The target is YybR, a putative helix-turn-helix transcriptional regulator from bacteria. The site is a mostly helical surface bordered by strands and loops, where nonpolar side chains sit among arginines and glutamates.

Target sequence: MRWNEIGEVDCSVARALSVVGDRWTLLVLRDAFLGVRRFEDFRANTGASRPLLTERLTTLVEHGVLRRVRYQERPERYEYRLTEKGVGLYPVIVSLLAWGDRWMAGDDGPPVRLRHEPCGHTMTPELACPDCGETIDPRDVRPTLRPEHGAGPREISRAGRVGS

Starting binder, an 83-residue helical miniprotein: QTKAEEFVGVVIEMAQAAGRNLSEEELIETVQVARRSLTVDQFEEASNLLAEYVEEEGEGMESMARLVEMFRVLLEKMKRENQ

Predicted structure:
């Protein structure tokens, strides 16, 4: 696949990266899913400078990923809460966690464990087909490009090449 | 809310987290963040909003008053560069 043909103008991954495409933003989101909600706690956990964190939180609020919620009036104090749009980023964060646990964890094992409360098991989330339930193997997935003005759908190879 | 209003709201929260005592390095970096994050019109709006906040709060606003001054100096330079 030639990303310069897909991602230059009309690429959902590229659009998502304009919002979450840096390490500080991803670490803020990680913390938000762990229940961190306040500016000083985000700063302490991520180690970002206060002005850098300001920039990242402003972007997340502007794009509706987080919202500021007043929890105290005198003095005014705010929390940052995930929106429904922000909750939709959970698969991104847990996929990074799973990859990091698999390839980068030391002998002490994963630093964070996830328990699925409805069934009570400790687990690592996986991508599954909604129709058949099977875990997704990228080698079994065929992407199809949306046609540009007047062209029919195009198939691309799994190696990312467009057939001529 | 405008992007300037959201930015200023988070700047105020930042200042409160620091006990309203921002270092010179933090003030400079805040101005740099604002310059790369906001258009000239948004930067001007943010400057005005910060100035209103400082005036309304009164005492204990030395760092924020410094920030407002730095915003105003940079805004004037940005407007002259467009001439």

The binder's first helix lies across the target's Phe39, Thr54, Thr58 and Val61 and reaches Arg68, while its second helix meets the target's Arg50, Pro51 and Glu55. All structures and outcomes here reflect how a prediction model sees the interface, and none was measured in a lab. Each step makes a mutation in the parent, meaning the best binder so far, and is judged against it.

The first step is Val33→Lys in the second helix, where the valine rests against the target's Pro51 and Glu55. The variant ranks far worse, so valine stays. The model cannot place this binder with confidence. Lysine might seem a natural partner for Glu55, but a long, charged chain probably fits poorly where a compact one covers the proline ring.

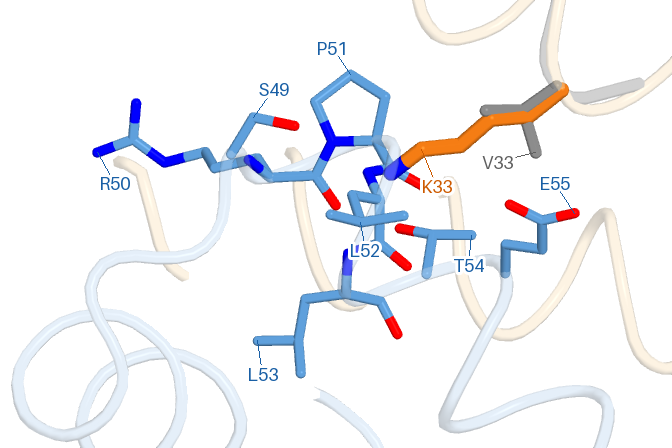
Val33→Lys overlaid on the parent's pose, with the old side chain in gray, the new one in orange, and target residues including Pro51 and Glu55 in blue. In every panel, a dashed line is a polar contact in that particular model; the description keeps to bonds found in a majority of the models.

On the same helix, Glu26→Arg replaces a residue that forms a salt bridge with the target's Arg50 and touches Pro51. Predicted affinity is much lower, and the mutation is dropped. No reliable pose emerges, plausibly because an attractive charge pair has become two arginines facing each other.

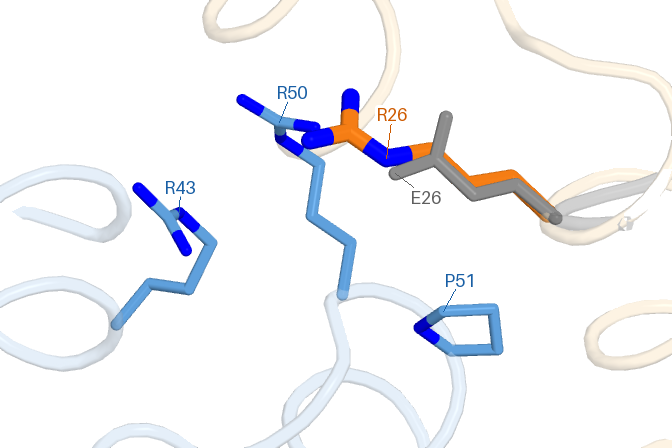
Glu26→Arg overlaid on the parent's pose, beside the target's Arg43, Arg50 and Pro51.

Lys3→Asn changes the start of the first helix, where the lysine lies against the target's Glu62 and pairs with its charge. This one comes out ahead in the prediction and becomes the parent. Asn3 still touches Glu62, without the salt bridge. The contacts don't explain the gain, though they suggest that this ion pair is dispensable.

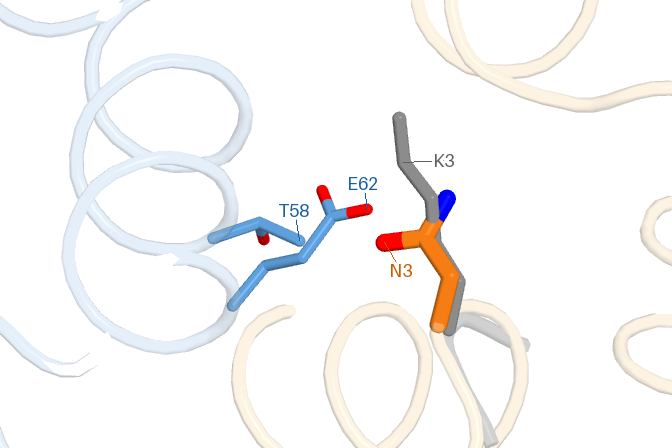
Lys3→Asn with the target's Thr58 and Glu62.

Next is Val11→Arg, at a first-helix position that only grazes the target's Thr54. The calculation strongly disfavors it, and the parent stands. With no dependable pose to inspect, one guess is that the space beside Thr54 cannot take a bulky, charged group.

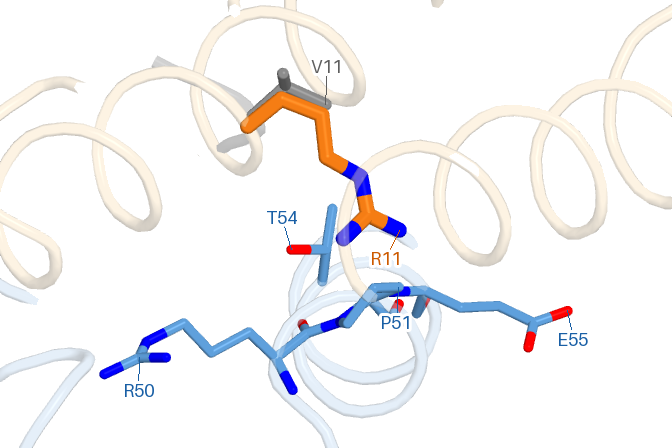
Val11→Arg overlaid on the parent's pose, near the target's Arg50, Pro51, Thr54 and Glu55.

Val10→Ile alters the neighboring residue, which nestles among the target's Phe39, Thr54, Leu57 and Tyr80. It ranks better and is carried forward. Ile10 keeps the last three of those partners and trades Phe39 for Thr58 and Arg68. Elsewhere, binder Glu6 gains a salt bridge to target Arg68, and binder Arg36 settles against target Glu55. The extra carbon probably fills this largely nonpolar patch more completely.

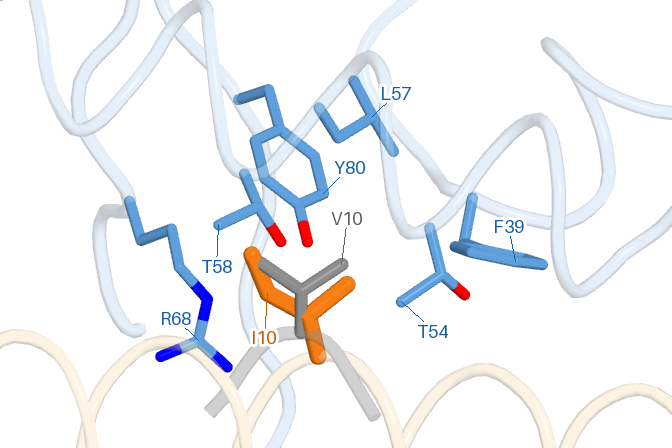
Val10→Ile among the target's Phe39, Thr54, Leu57, Thr58, Arg68 and Tyr80.

Val11→Asp puts an acid in place of the valine that brushes the target's Thr54. It falls far behind in the prediction and is discarded. The model finds no convincing arrangement for the complex. Since both charges fail here, the position probably needs a nonpolar residue, perhaps to support the binder's own fold.

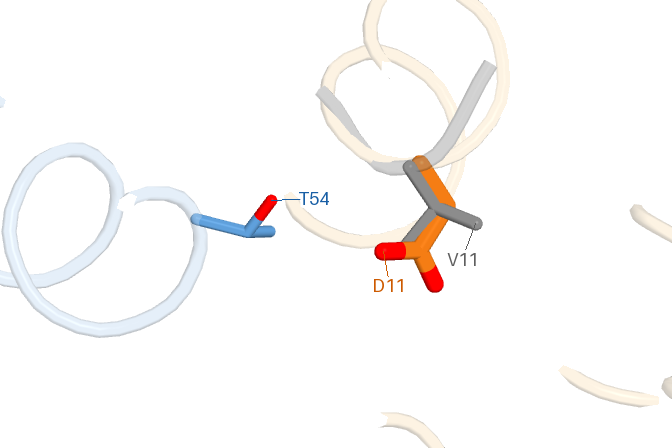
Val11→Asp next to the target's Thr54.

Glu13→Asp shortens a first-helix side chain that has a salt bridge to the target's Arg68 and both leans on and hydrogen-bonds to Tyr80. Predicted affinity is higher, making this the new parent. Asp13 retains those interactions and adds contact with target Phe39, while binder Ile10 now reaches target Val61. A shorter tether may hold the same charge with less flexibility and let the helix sit closer.

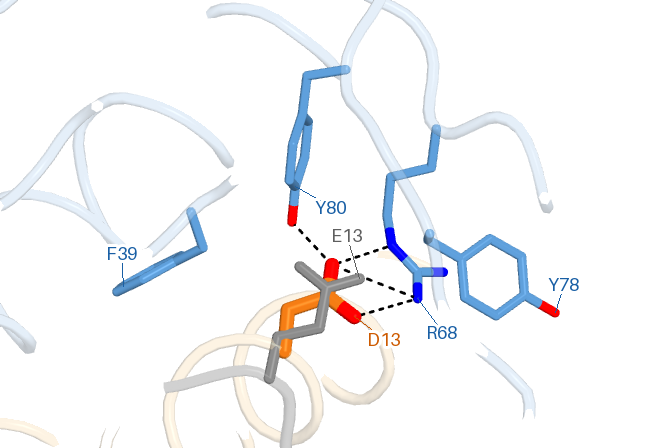
Glu13→Asp with the target's Phe39, Arg68, Tyr78 and Tyr80.

Asn3→Phe replaces an asparagine that by now has only faint contact with the target's Glu62. The ranking hardly moves, so Asn3 remains. The ring lies against target Thr58 and Glu62, but added contact at this edge of the site apparently counts for little.

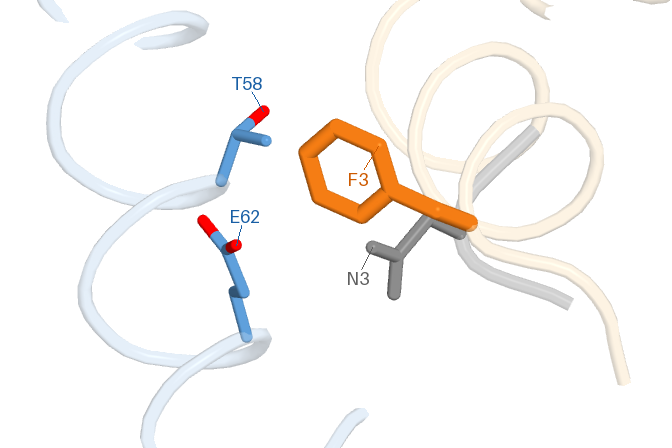
Asn3→Phe beside the target's Thr58 and Glu62.

Asp13→Ala removes the carboxylate from the residue that engages the target's Phe39, Arg68 and Tyr80. The result ranks far worse and is set aside. The binder's placement becomes uncertain, likely because a methyl group can supply neither the salt bridge nor the hydrogen bond.

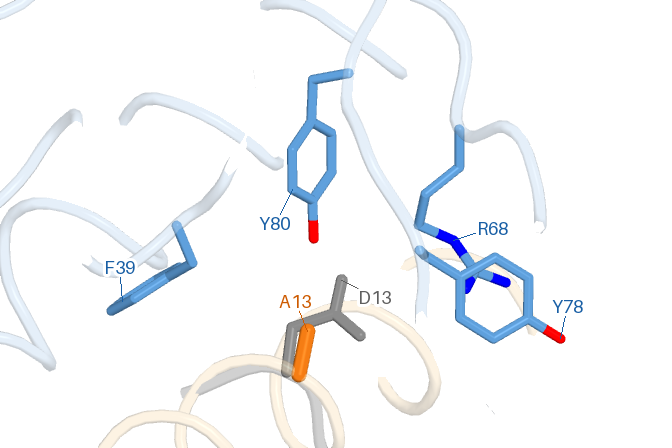
Asp13→Ala facing the target's Phe39, Arg68, Tyr78 and Tyr80.

Glu26→Gly takes away the side chain that pairs with the target's Arg50 and rests on Pro51. It is heavily disfavored by the calculation, and glutamate is kept. Gly26 scarcely reaches Pro51, and binder Ile10 loses contact with target Arg68. Together with the arginine result, this points to the salt bridge as important, although glycine may also weaken the helix.

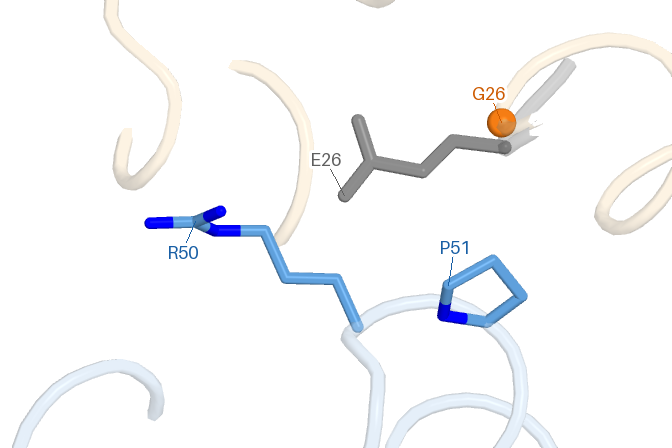
Glu26→Gly with the target's Arg50 and Pro51.

Ala18→Asp adds a charge late in the first helix, where the alanine touches the target's Arg50. Predicted affinity is about the same, and the parent is unchanged. Asp18 instead contacts target Arg43 and forms a salt bridge with it. Binder Ala17 and Arg20 gain backbone hydrogen bonds to target Arg50, but Arg20 also brings its positive charge close to that arginine, so gains and costs may cancel.

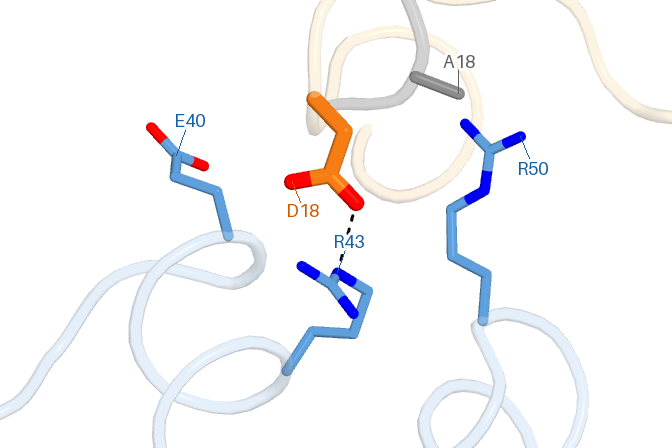
Ala18→Asp near the target's Glu40, Arg43 and Arg50.

In the second helix, Glu29→Ala trims a residue lying against the target's Pro51. The two designs come out roughly level, and Glu29 stays. Alanine still touches the proline, which suggests that the part nearest the backbone is enough for this contact.

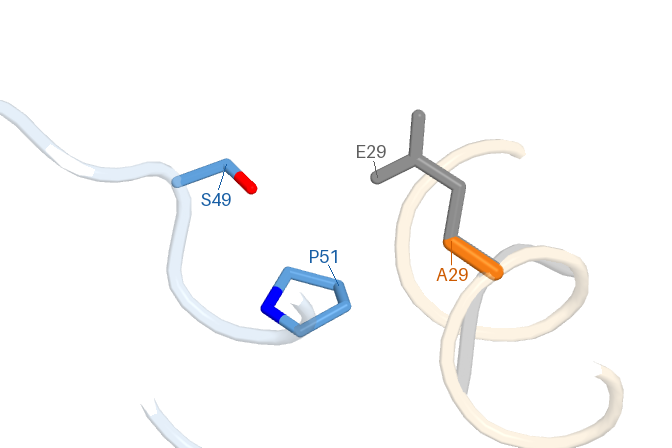
Glu29→Ala beside the target's Ser49 and Pro51.

Asp13→Asn swaps in an amide of similar shape for the acid that meets the target's Phe39, Arg68 and Tyr80. Predicted affinity drops sharply, so aspartate is retained. Asn13 hydrogen-bonds to Arg68 and Tyr80, but the salt bridge and the close fit against the aromatic rings are gone. Because size barely changes, this is the best evidence that the negative charge itself matters.

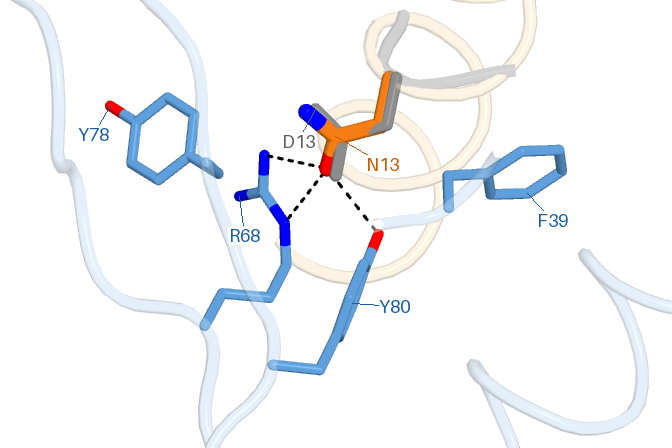
Asp13→Asn with the target's Phe39, Arg68, Tyr78 and Tyr80.

Asp13→Tyr puts an aromatic ring in place of that same partner of the target's Phe39, Arg68 and Tyr80. It ranks far below the parent and is not kept. The prediction yields no trustworthy pose. Despite the aromatic neighbors, tyrosine probably cannot make up for the missing charge, and it may be too large.

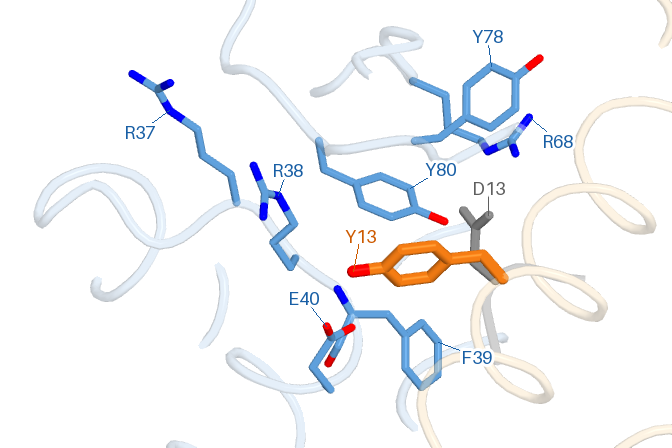
Asp13→Tyr overlaid on the parent's pose, among target residues including Phe39, Arg68, Tyr78 and Tyr80.

Glu6→Lys reverses the charge of a first-helix residue resting on the target's Val61. The calculation has no real preference, leaving Glu6 in place. Lys6 touches target Val61 and Glu62, and binder Asn3 also closes on Glu62, while binder Ile10 loses target Arg68. Either side chain can presumably cover Val61 with its hydrocarbon stem, whatever the charge at the tip.

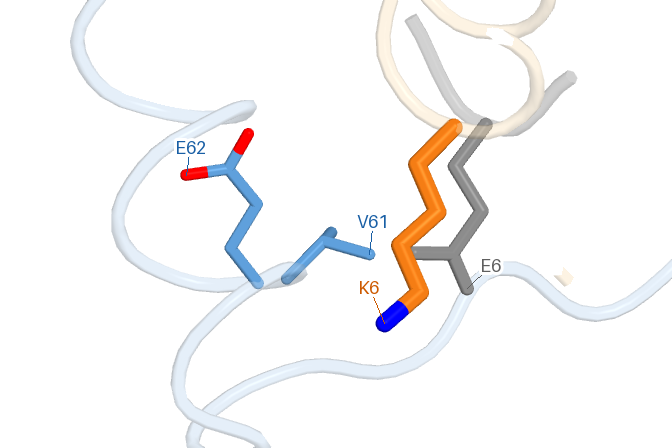
Glu6→Lys beside the target's Val61 and Glu62.

One position along, Phe7→Tyr adds a hydroxyl to the ring that sits on the target's Thr58. The variant ranks worse, and phenylalanine stays. Tyr7 touches the same threonine, so the contacts offer no explanation. There may be a cost to partly burying a hydroxyl without a partner.

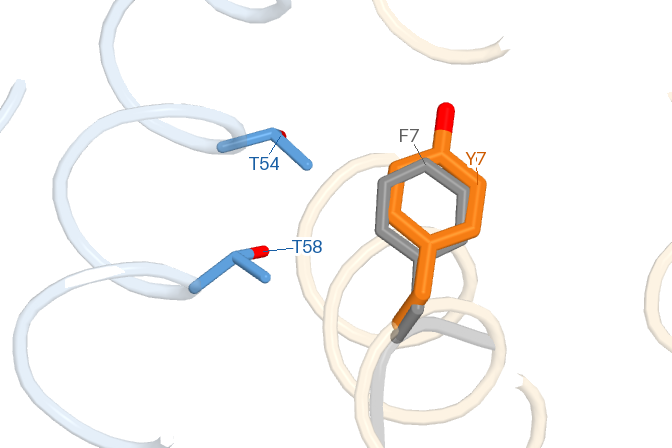
Phe7→Tyr with the target's Thr54 and Thr58.

Asn48→Glu lies in the binder's third helix, where the asparagine has no consistent contact with the target. It ranks about even with the parent and is not adopted. Glutamate makes no lasting contact either, which is probably why it matters so little.

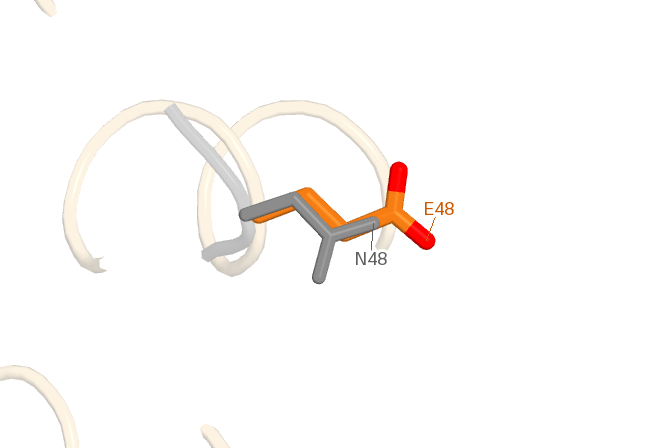
Asn48→Glu, with no target residue near enough to draw.

Met14→Gly removes a first-helix side chain that lies against the target's Phe39 and Arg50. It comes out behind in the prediction, so methionine remains. Gly14 only skims those residues. Binder Phe7 picks up target Thr54, but binder Ile10 loses target Val61 and Arg68, and binder Asp13 no longer presses against target Tyr80. Lost bulk and a more flexible backbone could both loosen the seating of the helix.

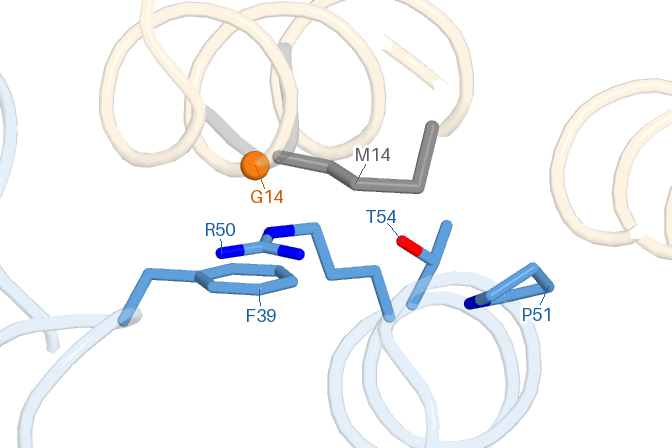
Met14→Gly near the target's Phe39, Arg50, Pro51 and Thr54.

The best design overall carries Lys3→Asn/Val10→Ile/Glu13→Asp. It ranks far better than the start, and its interface is predicted with confidence.

Final sequence: QTNAEEFVGIVIDMAQAAGRNLSEEELIETVQVARRSLTVDQFEEASNLLAEYVEEEGEGMESMARLVEMFRVLLEKMKRENQ

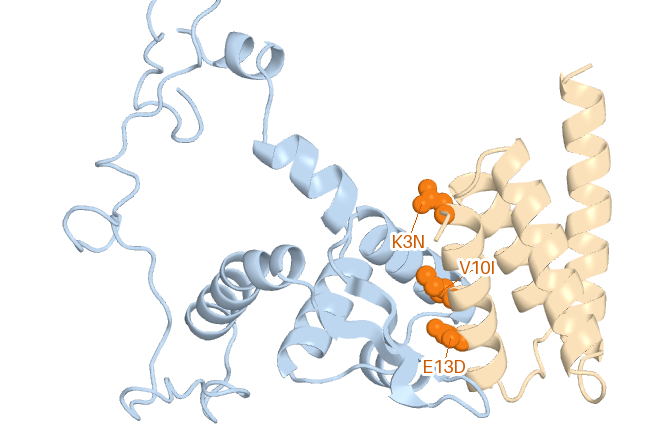
The whole final complex, with the target in pale blue, the binder in pale orange, and the Lys3→Asn/Val10→Ile/Glu13→Asp side chains as orange spheres.

For this site on YybR, the predictions favor a nonpolar center held between two acidic anchors. One anchor is binder position 13, where aspartate suits the target's Arg68 and Tyr80 better than glutamate does. The other is binder Glu26, opposite target Arg50. Between them, the preferred binder residues are Ile10 in the patch around target Leu57, Phe7 on target Thr58, Met14 against target Phe39 and Arg50, and a compact Val33 over target Pro51.

The edges are more forgiving. Binder positions 6, 18 and 29 tolerate the mutations tried, and position 3 does about as well with phenylalanine as with asparagine, which outranks lysine. The calculation argues against losing either anchor's negative charge, putting a charge at position 11 or a lysine at 33, adding a hydroxyl to Phe7, and stripping the side chain from position 14.